# Side-chain changes in a minibinder against a TraR/DksA zinc finger protein

The site on the TraR/DksA C4-type zinc finger protein from Acidimicrobiia posed a problem of mixed chemistry. Its largely helical surface placed arginines beside acidic residues, and glutamines among leucines, alanines and a methionine. A binder had to cover the nonpolar groups without stranding the polar ones away from water or a partner.

Target sequence: MAPLTDTERSGLRDQLLDERVRMERQLASLERNFAELVESADLQPPDDEHDPDATTAYDRAQITSLATATRAQLVNVDRALAAIEDGLYGACERCGRSIGVARLQALPAATRCVTCAATG

Starting 65-residue minibinder: SKVEKEFAKLRKKVHKKLDKLREKDEKVADKLEIKNYIAFPKFQKGEAEKALKELKELEKEIDNQ

Structure prediction before any mutation:
């Protein structure tokens, strides 16, 4: 397996940095939307004929789920950036073989090759 | 693979369009960015064709703003 070229590695680092900025911005937006939903529910309590709390609770659960996923992806992005600096980036954590440049360009924080990702 | 390359290219295109839309309407861009994060986990799980389809739909939605 050919190692990543310097150009490929630099492009992947830039991609990871861009992903981190986007994820940090998205997380801040999700946290603001959550706070607004909580404040809105406090000001407009449900009445007997309608239950807006069920709709708001669904929205809060969806925001919480997305925020949790975004935080997990930020951890993966930071781990991938550290791997680039340590010279370990691009090797499958399970089998040690190359993940492949095409897979990394699609999923720059991937830690497993396609085969190992499918089994686990 | 071909699907991986197509997904990577489309994702970059969608990111540029979202950044441009954000200059005009930050609130709409934030709403649409959520769908970007829905497609990404599906690709990681091996649902590449579904993820690509969702990203194409997101591009159309951005273009309609």
């Amino acid at each position: 397996m050919a190692p990543l070229t310097d150009t490929e590695r630099s492009g992947l680092r830039d991609q990871l940095l861009d992903e981190r900025v986007r994820m940090e911005r998205q997380l801040a937006s999700l946290e603001r939307n959550f706070a607004e939903l909580v404040e809105s529910a406090d000001l407009q309590p449900p009445d007997d004929e309608h239950d807006p709390d069920a709709t708001t609770a669904y929205d809060r659960a969806q925001i919480t789920s997305l925020a949790t996923a975004t935080r997990a992806q930020l951890v993966n992005v930071d781990r991938a950036l550290a791997a680039i600096e340590d010279g370990l980036y691009g090797a499958c954590e399970r089998c040690g073989r190359s993940i492949g440049v095409a897979r990394l360009q699609a999923l720059p924080a991937a830690t497993r090759c396609v085969t190992c990702a499918a089994t686990g | 693979s071909k699907v991986e390359k197509e997904f990577a290219k489309l994702r970059k295109k969608v990111h540029k369009k979202l950044d441009k839309l954000r200059e005009k309407d930050e609130k709409v861009a934030d709403k649409l960015e959520i769908k970007n994060y829905i497609a990404f986990p599906k690709f990681q799980k091996g649902e590449a064709e579904k993820a690509l389809k969702e990203l194409k739909e997101l591009e159309k939605e951005i273009d309609n703003q």

All structures and binding effects described here were computed rather than measured. Each variant was made from the working design, the best one up to that point, and compared with it.

## K16H

Binder Lys16, in helix 1, had no steady contact with the target. K16H was predicted to leave binding about the same and was not kept. The histidine only grazed target Arg22, suggesting a peripheral position.

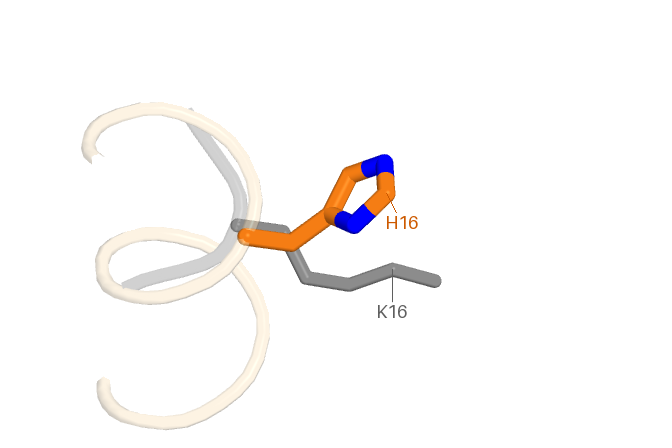
K16H, with the old side chain gray and the new one orange; target residues, blue in close-ups, were too distant to be drawn here. Throughout, dashed lines are the polar contacts of just the one model drawn; the text goes by what most predictions agree on, which may be fewer bonds.

## H15W

Binder His15, in helix 1, lay against target Arg22 and hydrogen-bonded to it, partly through backbone. The binder bearing H15W was predicted to engage the target less tightly and was set aside. No reliable pose emerged, but the bulky indole may have been unable to reproduce the polar contacts of histidine.

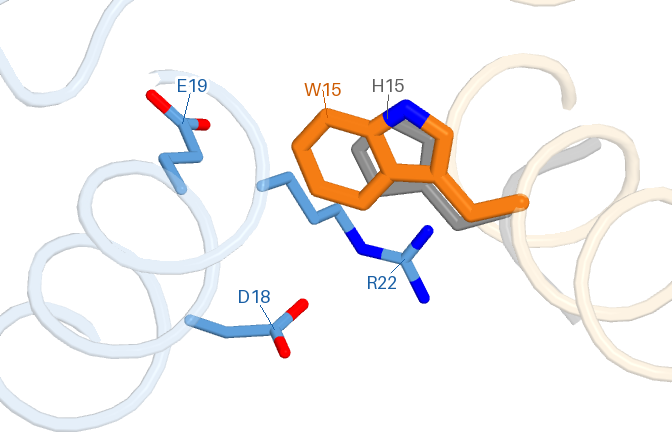
H15W beside target Asp18, Glu19 and Arg22.

## H15R/R22E

This variant replaced binder His15, the partner of target Arg22, and the binder's own Arg22, which rested against the like-charged target Arg25 from helix 1. The predicted effect was strongly unfavorable, and the pair was dropped. The complex could not be modelled with confidence. Repulsion between the new arginine and target Arg22 was plausible, although neither change was tested alone.

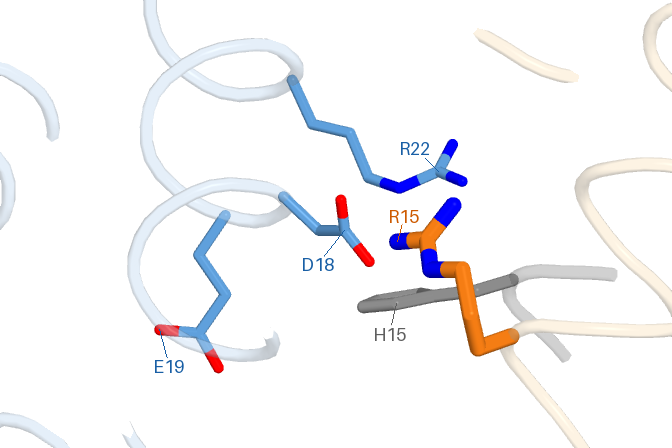
H15R near target Asp18, Glu19 and Arg22.

## R11E/F43M

Binder Arg11, in helix 1, formed a salt bridge with target Glu19, while binder Phe43, in helix 2, covered target Ala106 and Leu107. The prediction for R11E/F43M was poorer binding, so the working design stood. Without a dependable pose, the cause could have been either an acid facing target Glu19 or the loss of aromatic packing.

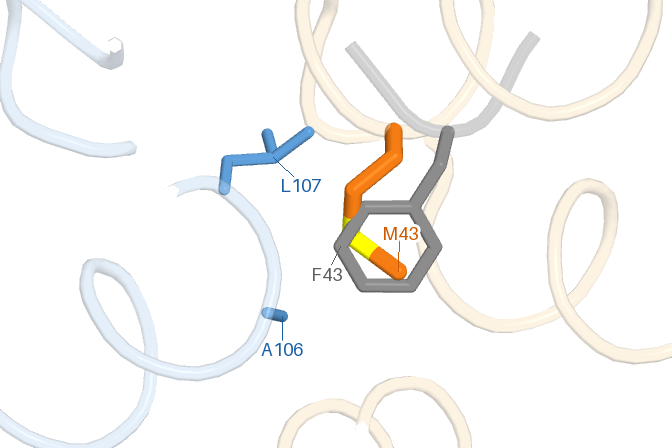
F43M with target Ala106 and Leu107.

## Q44F

Binder Gln44, in helix 2, leaned on target Leu107. In the computational screen, Q44F left predicted binding essentially unchanged and was not adopted. Phenylalanine touched target Gln73 as well as Leu107. Elsewhere, binder Glu4 gained a salt bridge to target Arg103 and binder His15 lost a hydrogen bond to target Arg22, so gains and losses may have cancelled.

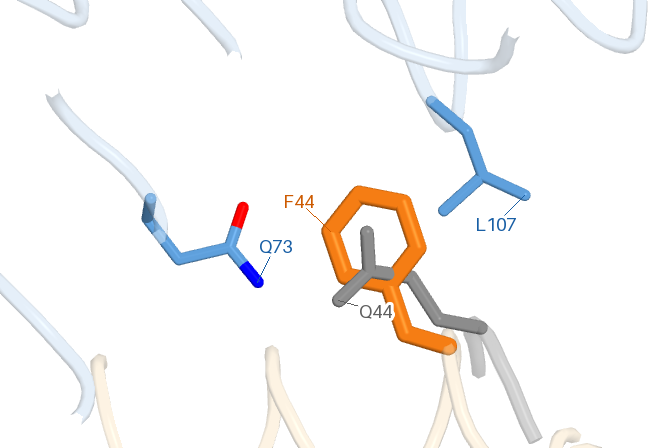
Q44F with target Gln73 and Leu107.

## K5L/D30Y/F40N

Binder Lys5, in helix 1, contacted target Ala102. In helix 2, binder Asp30 skimmed target Gln26, Ser29 and Arg32, and binder Phe40 lay on target Gln73 and Leu107. The binder bearing all three changes was expected to hold the target less tightly and was discarded.

Binder Tyr30 reached target Leu30 and Ile63, but binder Leu5 only brushed target Gln105, and binder Asn40 found no stable partner. New hydrogen bonds formed to target Ser29 and Arg103, while target Arg25 lost its salt bridge with binder Asp19 and its packing with binder Arg22. Binder Ile34 also left target Leu30. The losses apparently outweighed the gains.

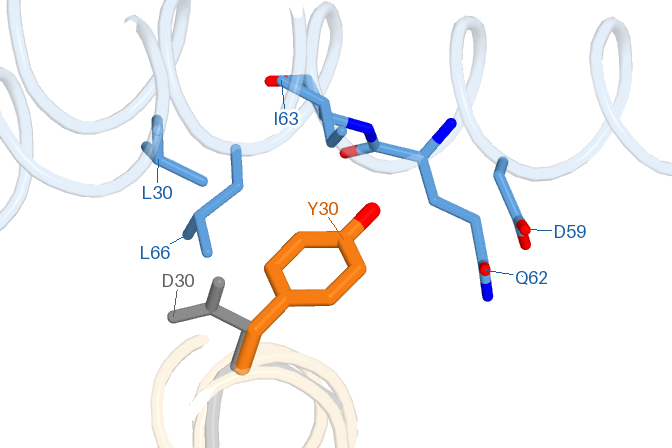
D30Y, with the old binder laid onto the new pose, among target Leu30, Asp59, Gln62, Ile63 and Leu66.

## L18Y/E33Q/I34W

Binder Leu18, in helix 1, scarcely reached target Arg22. From helix 2, binder Glu33 formed a salt bridge with that arginine and touched target Gln26, while binder Ile34 met target Leu30 and Leu66. The computed verdict on L18Y/E33Q/I34W was unfavorable, and it was not retained. The pose was uncertain; a neutralized salt bridge or crowding by the larger rings could have been responsible.

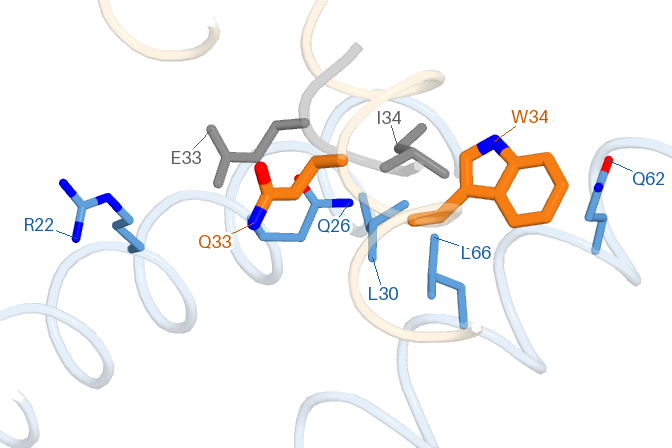
I34W and E33Q with target Arg22, Gln26, Leu30, Gln62 and Leu66.

## R11I/R22N/F40Y

Binder Arg11 paired with target Glu19, binder Arg22 adjoined target Arg25, and binder Phe40 covered target Gln73 and Leu107. Changing all three gave poorer predicted binding, and the working design remained. No trustworthy structure showed why, although isoleucine could not have preserved the salt bridge.

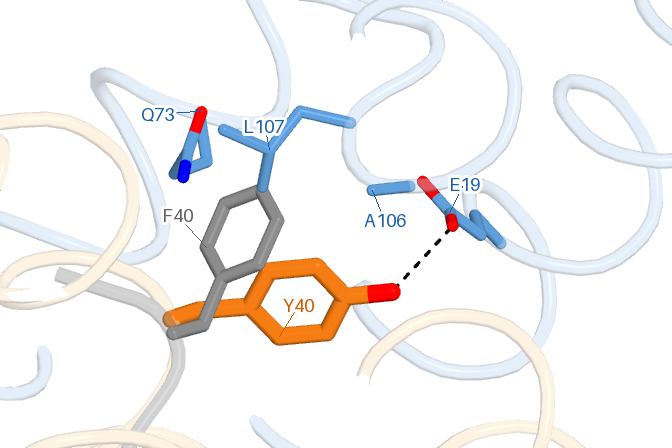
F40Y among target Glu19, Gln73, Ala106 and Leu107.

## S1V/R11N/R22Y

Binder Ser1, in the terminal loop, lightly touched target Ala102, while binder Arg11 and Arg22 met target Glu19 and Arg25, respectively. S1V/R11N/R22Y was predicted to weaken binding greatly and was rejected. The binder could not be placed reliably. Every variant lacking binder Arg11 had fared worse, consistent with a useful salt bridge, but each had carried other changes.

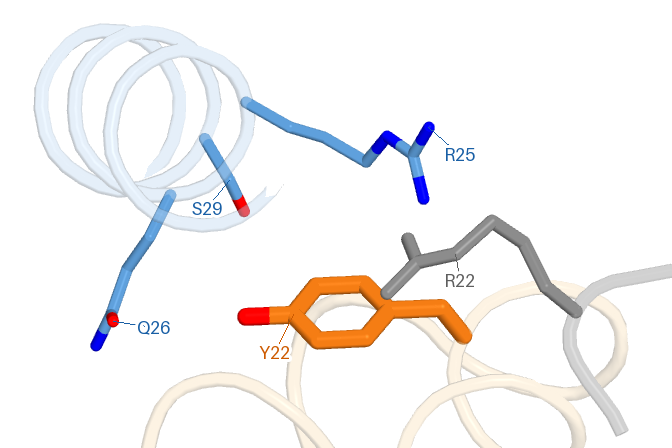
R22Y beside target Arg25, Gln26 and Ser29.

## Y37F

Binder Tyr37, in helix 2, sat against target Met23 and Gln26. The binder bearing Y37F was predicted to engage the target more tightly and became the working design. Phenylalanine kept both contacts and added target Arg22, although binder Glu33 lost its packing against target Gln26. Removing the hydroxyl probably lowered the cost of burying the ring beside the methionine.

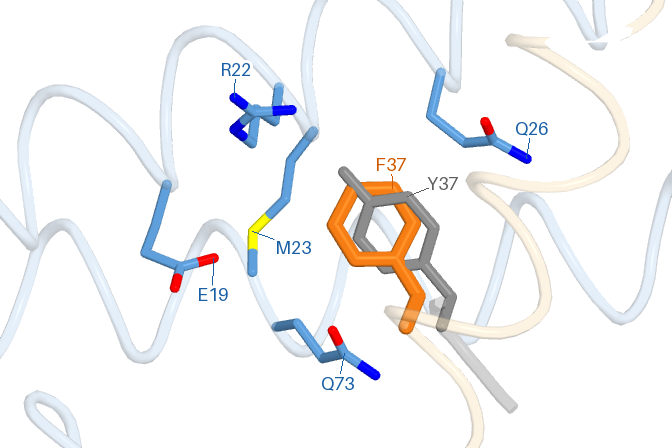
Y37F among target Glu19, Arg22, Met23, Gln26 and Gln73.

## H15R/D19K/R22K

In helix 1, binder His15 and Asp19 held target Arg22 through hydrogen bonding and a salt bridge, respectively, while binder Arg22 lay near target Arg22 and Arg25. The prediction for H15R/D19K/R22K was strongly unfavorable, and it was abandoned. No clear pose resulted, but added positive charge facing the target's arginines would be expected to repel them.

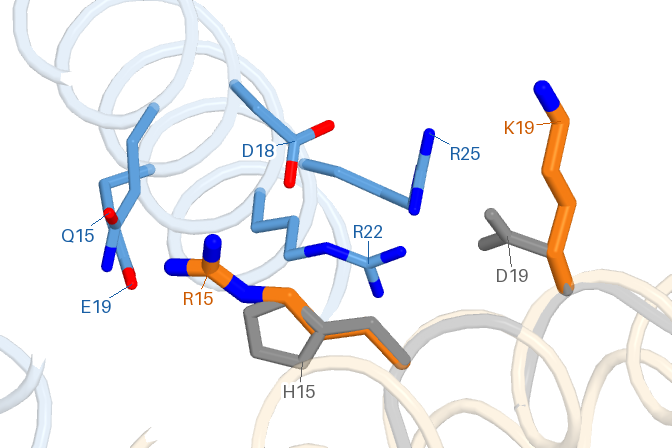
H15R and D19K, with the variant laid onto the earlier design's pose, near target Gln15, Asp18, Glu19, Arg22 and Arg25.

## H15Y/F37E

Binder His15 and Phe37 both contacted target Arg22, with the phenyl ring also covering target Met23 and Gln26. H15Y/F37E came out with far poorer computed binding and was not carried forward. Its geometry was unresolved. Losing the histidine's hydrogen bonds and placing a charge against the methionine could each have contributed.

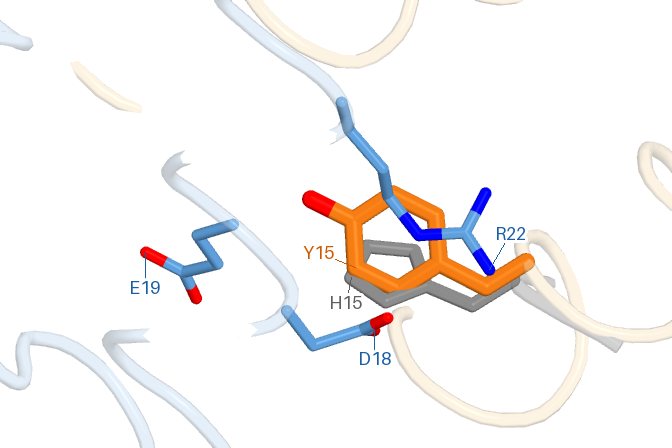
H15Y beside target Asp18, Glu19 and Arg22.

## E33R

Binder Glu33 still formed its salt bridge with target Arg22. In the screen, E33R was predicted to weaken binding sharply, so glutamate stayed. Although no credible pose was obtained, this isolated change suggested that an important attraction had become a repulsion.

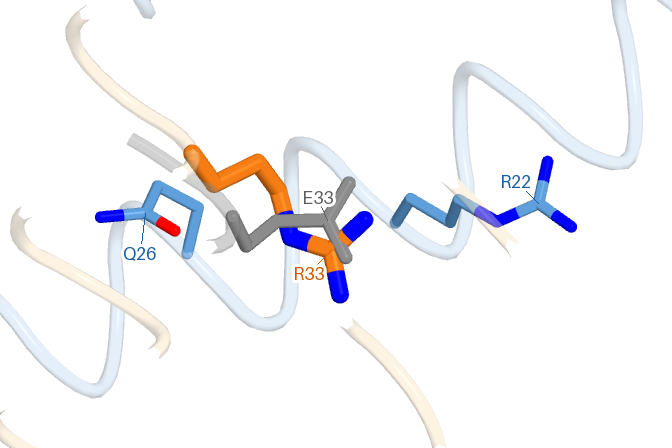
E33R with target Arg22 and Gln26.

## R22Q/I34A

Binder Arg22 lay along target Arg25, and binder Ile34 now only grazed target Gln26 and Leu66. The binder bearing R22Q/I34A was modelled as engaging less tightly and was passed over. Glutamine made only slight contact with target Arg25, as did alanine with target Gln26. Binder Arg11 gained a hydrogen bond to the backbone of target Ala106 and binder Glu33 regained target Gln26, while binder Lys5 left target Ala102. Reduced packing may have outweighed any relief of charge repulsion.

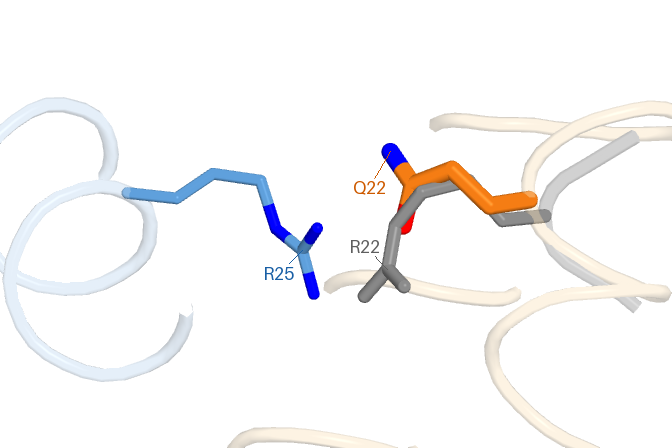
R22Q beside target Arg25.

## K5A/I34N/F40L

Binder Lys5 rested on target Ala102, binder Ile34 skimmed target Gln26 and Leu66, and binder Phe40 met target Leu107. The computed verdict on K5A/I34N/F40L was favorable, and it became the working design. Binder Asn34 hydrogen-bonded to target Gln26 and lay against target Leu66. Binder Ala5 had no lasting contact, and binder Leu40 only brushed target Gln73, Ala106 and Leu107. The asparagine's contacts offered one explanation, but no single change could be credited.

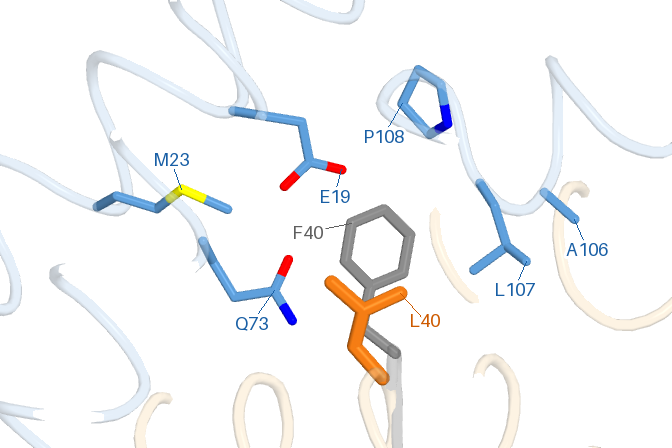
F40L among target Glu19, Met23, Gln73, Ala106, Leu107 and Pro108.

## N34I/P41I

Binder Asn34 engaged target Gln26 and Leu66, while binder Pro41, also in helix 2, scarcely reached target Gln73. The prediction for N34I/P41I was greatly improved binding, and both changes were kept.

Binder Ile34 nestled against target Gln26, Leu30 and Leu66, and binder Ile41 against target Gln73. Binder His15 gained a hydrogen bond to target Asp18, though binder Asp19 also approached that like charge. Binder Phe37 exchanged target Arg22 for Ala69, and binder Gln44 left target Leu107. Replacing proline, which lacks a backbone NH, may have regularized helix 2 and seated its nonpolar face better, but that change was not isolated.

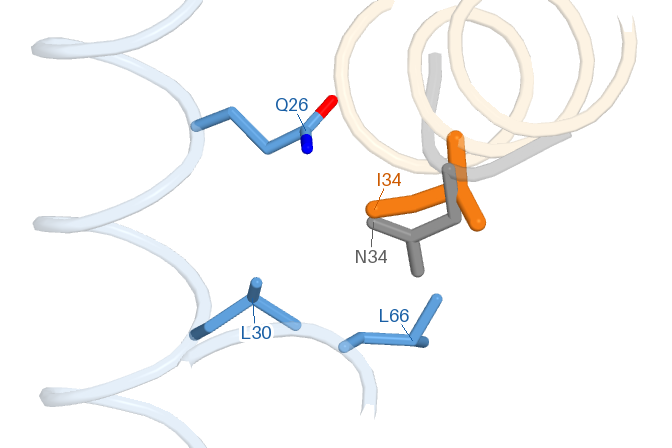
N34I with target Gln26, Leu30 and Leu66.

## The final design: K5A/Y37F/F40L/P41I

This last variant was the best overall. It was predicted to bind far better than the start, and its interface was modelled with confidence.

Final sequence: SKVEAEFAKLRKKVHKKLDKLREKDEKVADKLEIKNFIALIKFQKGEAEKALKELKELEKEIDNQ

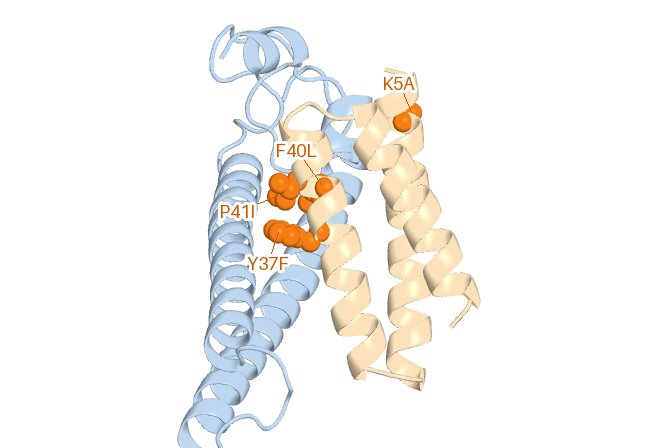
The whole final complex, with the target pale blue, the binder pale orange and the side chains that differ from the start as orange spheres.

The predictions favored a binder that surrounded target Arg22 with complementary partners: histidine at binder position 15 and acids at 19 and 33. Single changes supported binder His15 and Glu33 most directly. Evidence for binder Asp19, for binder Arg11 opposite target Glu19 and for binder Arg22 along target Arg25 came only from combined changes.

They also favored a nonpolar face on binder helix 2, with Ile34 toward the target's Leu30 and Leu66, phenylalanine at 37 over target Met23, and isoleucine at 41 against target Gln73. Binder Phe7, Ala8 and Phe43 covered the patch around target Ala106, flanked by a salt bridge from binder Glu4 to target Arg103. The features to avoid were added positive charge facing target Arg22, larger residues at binder position 15, a hydroxyl or probably a charge at 37, and, more tentatively, proline at 41.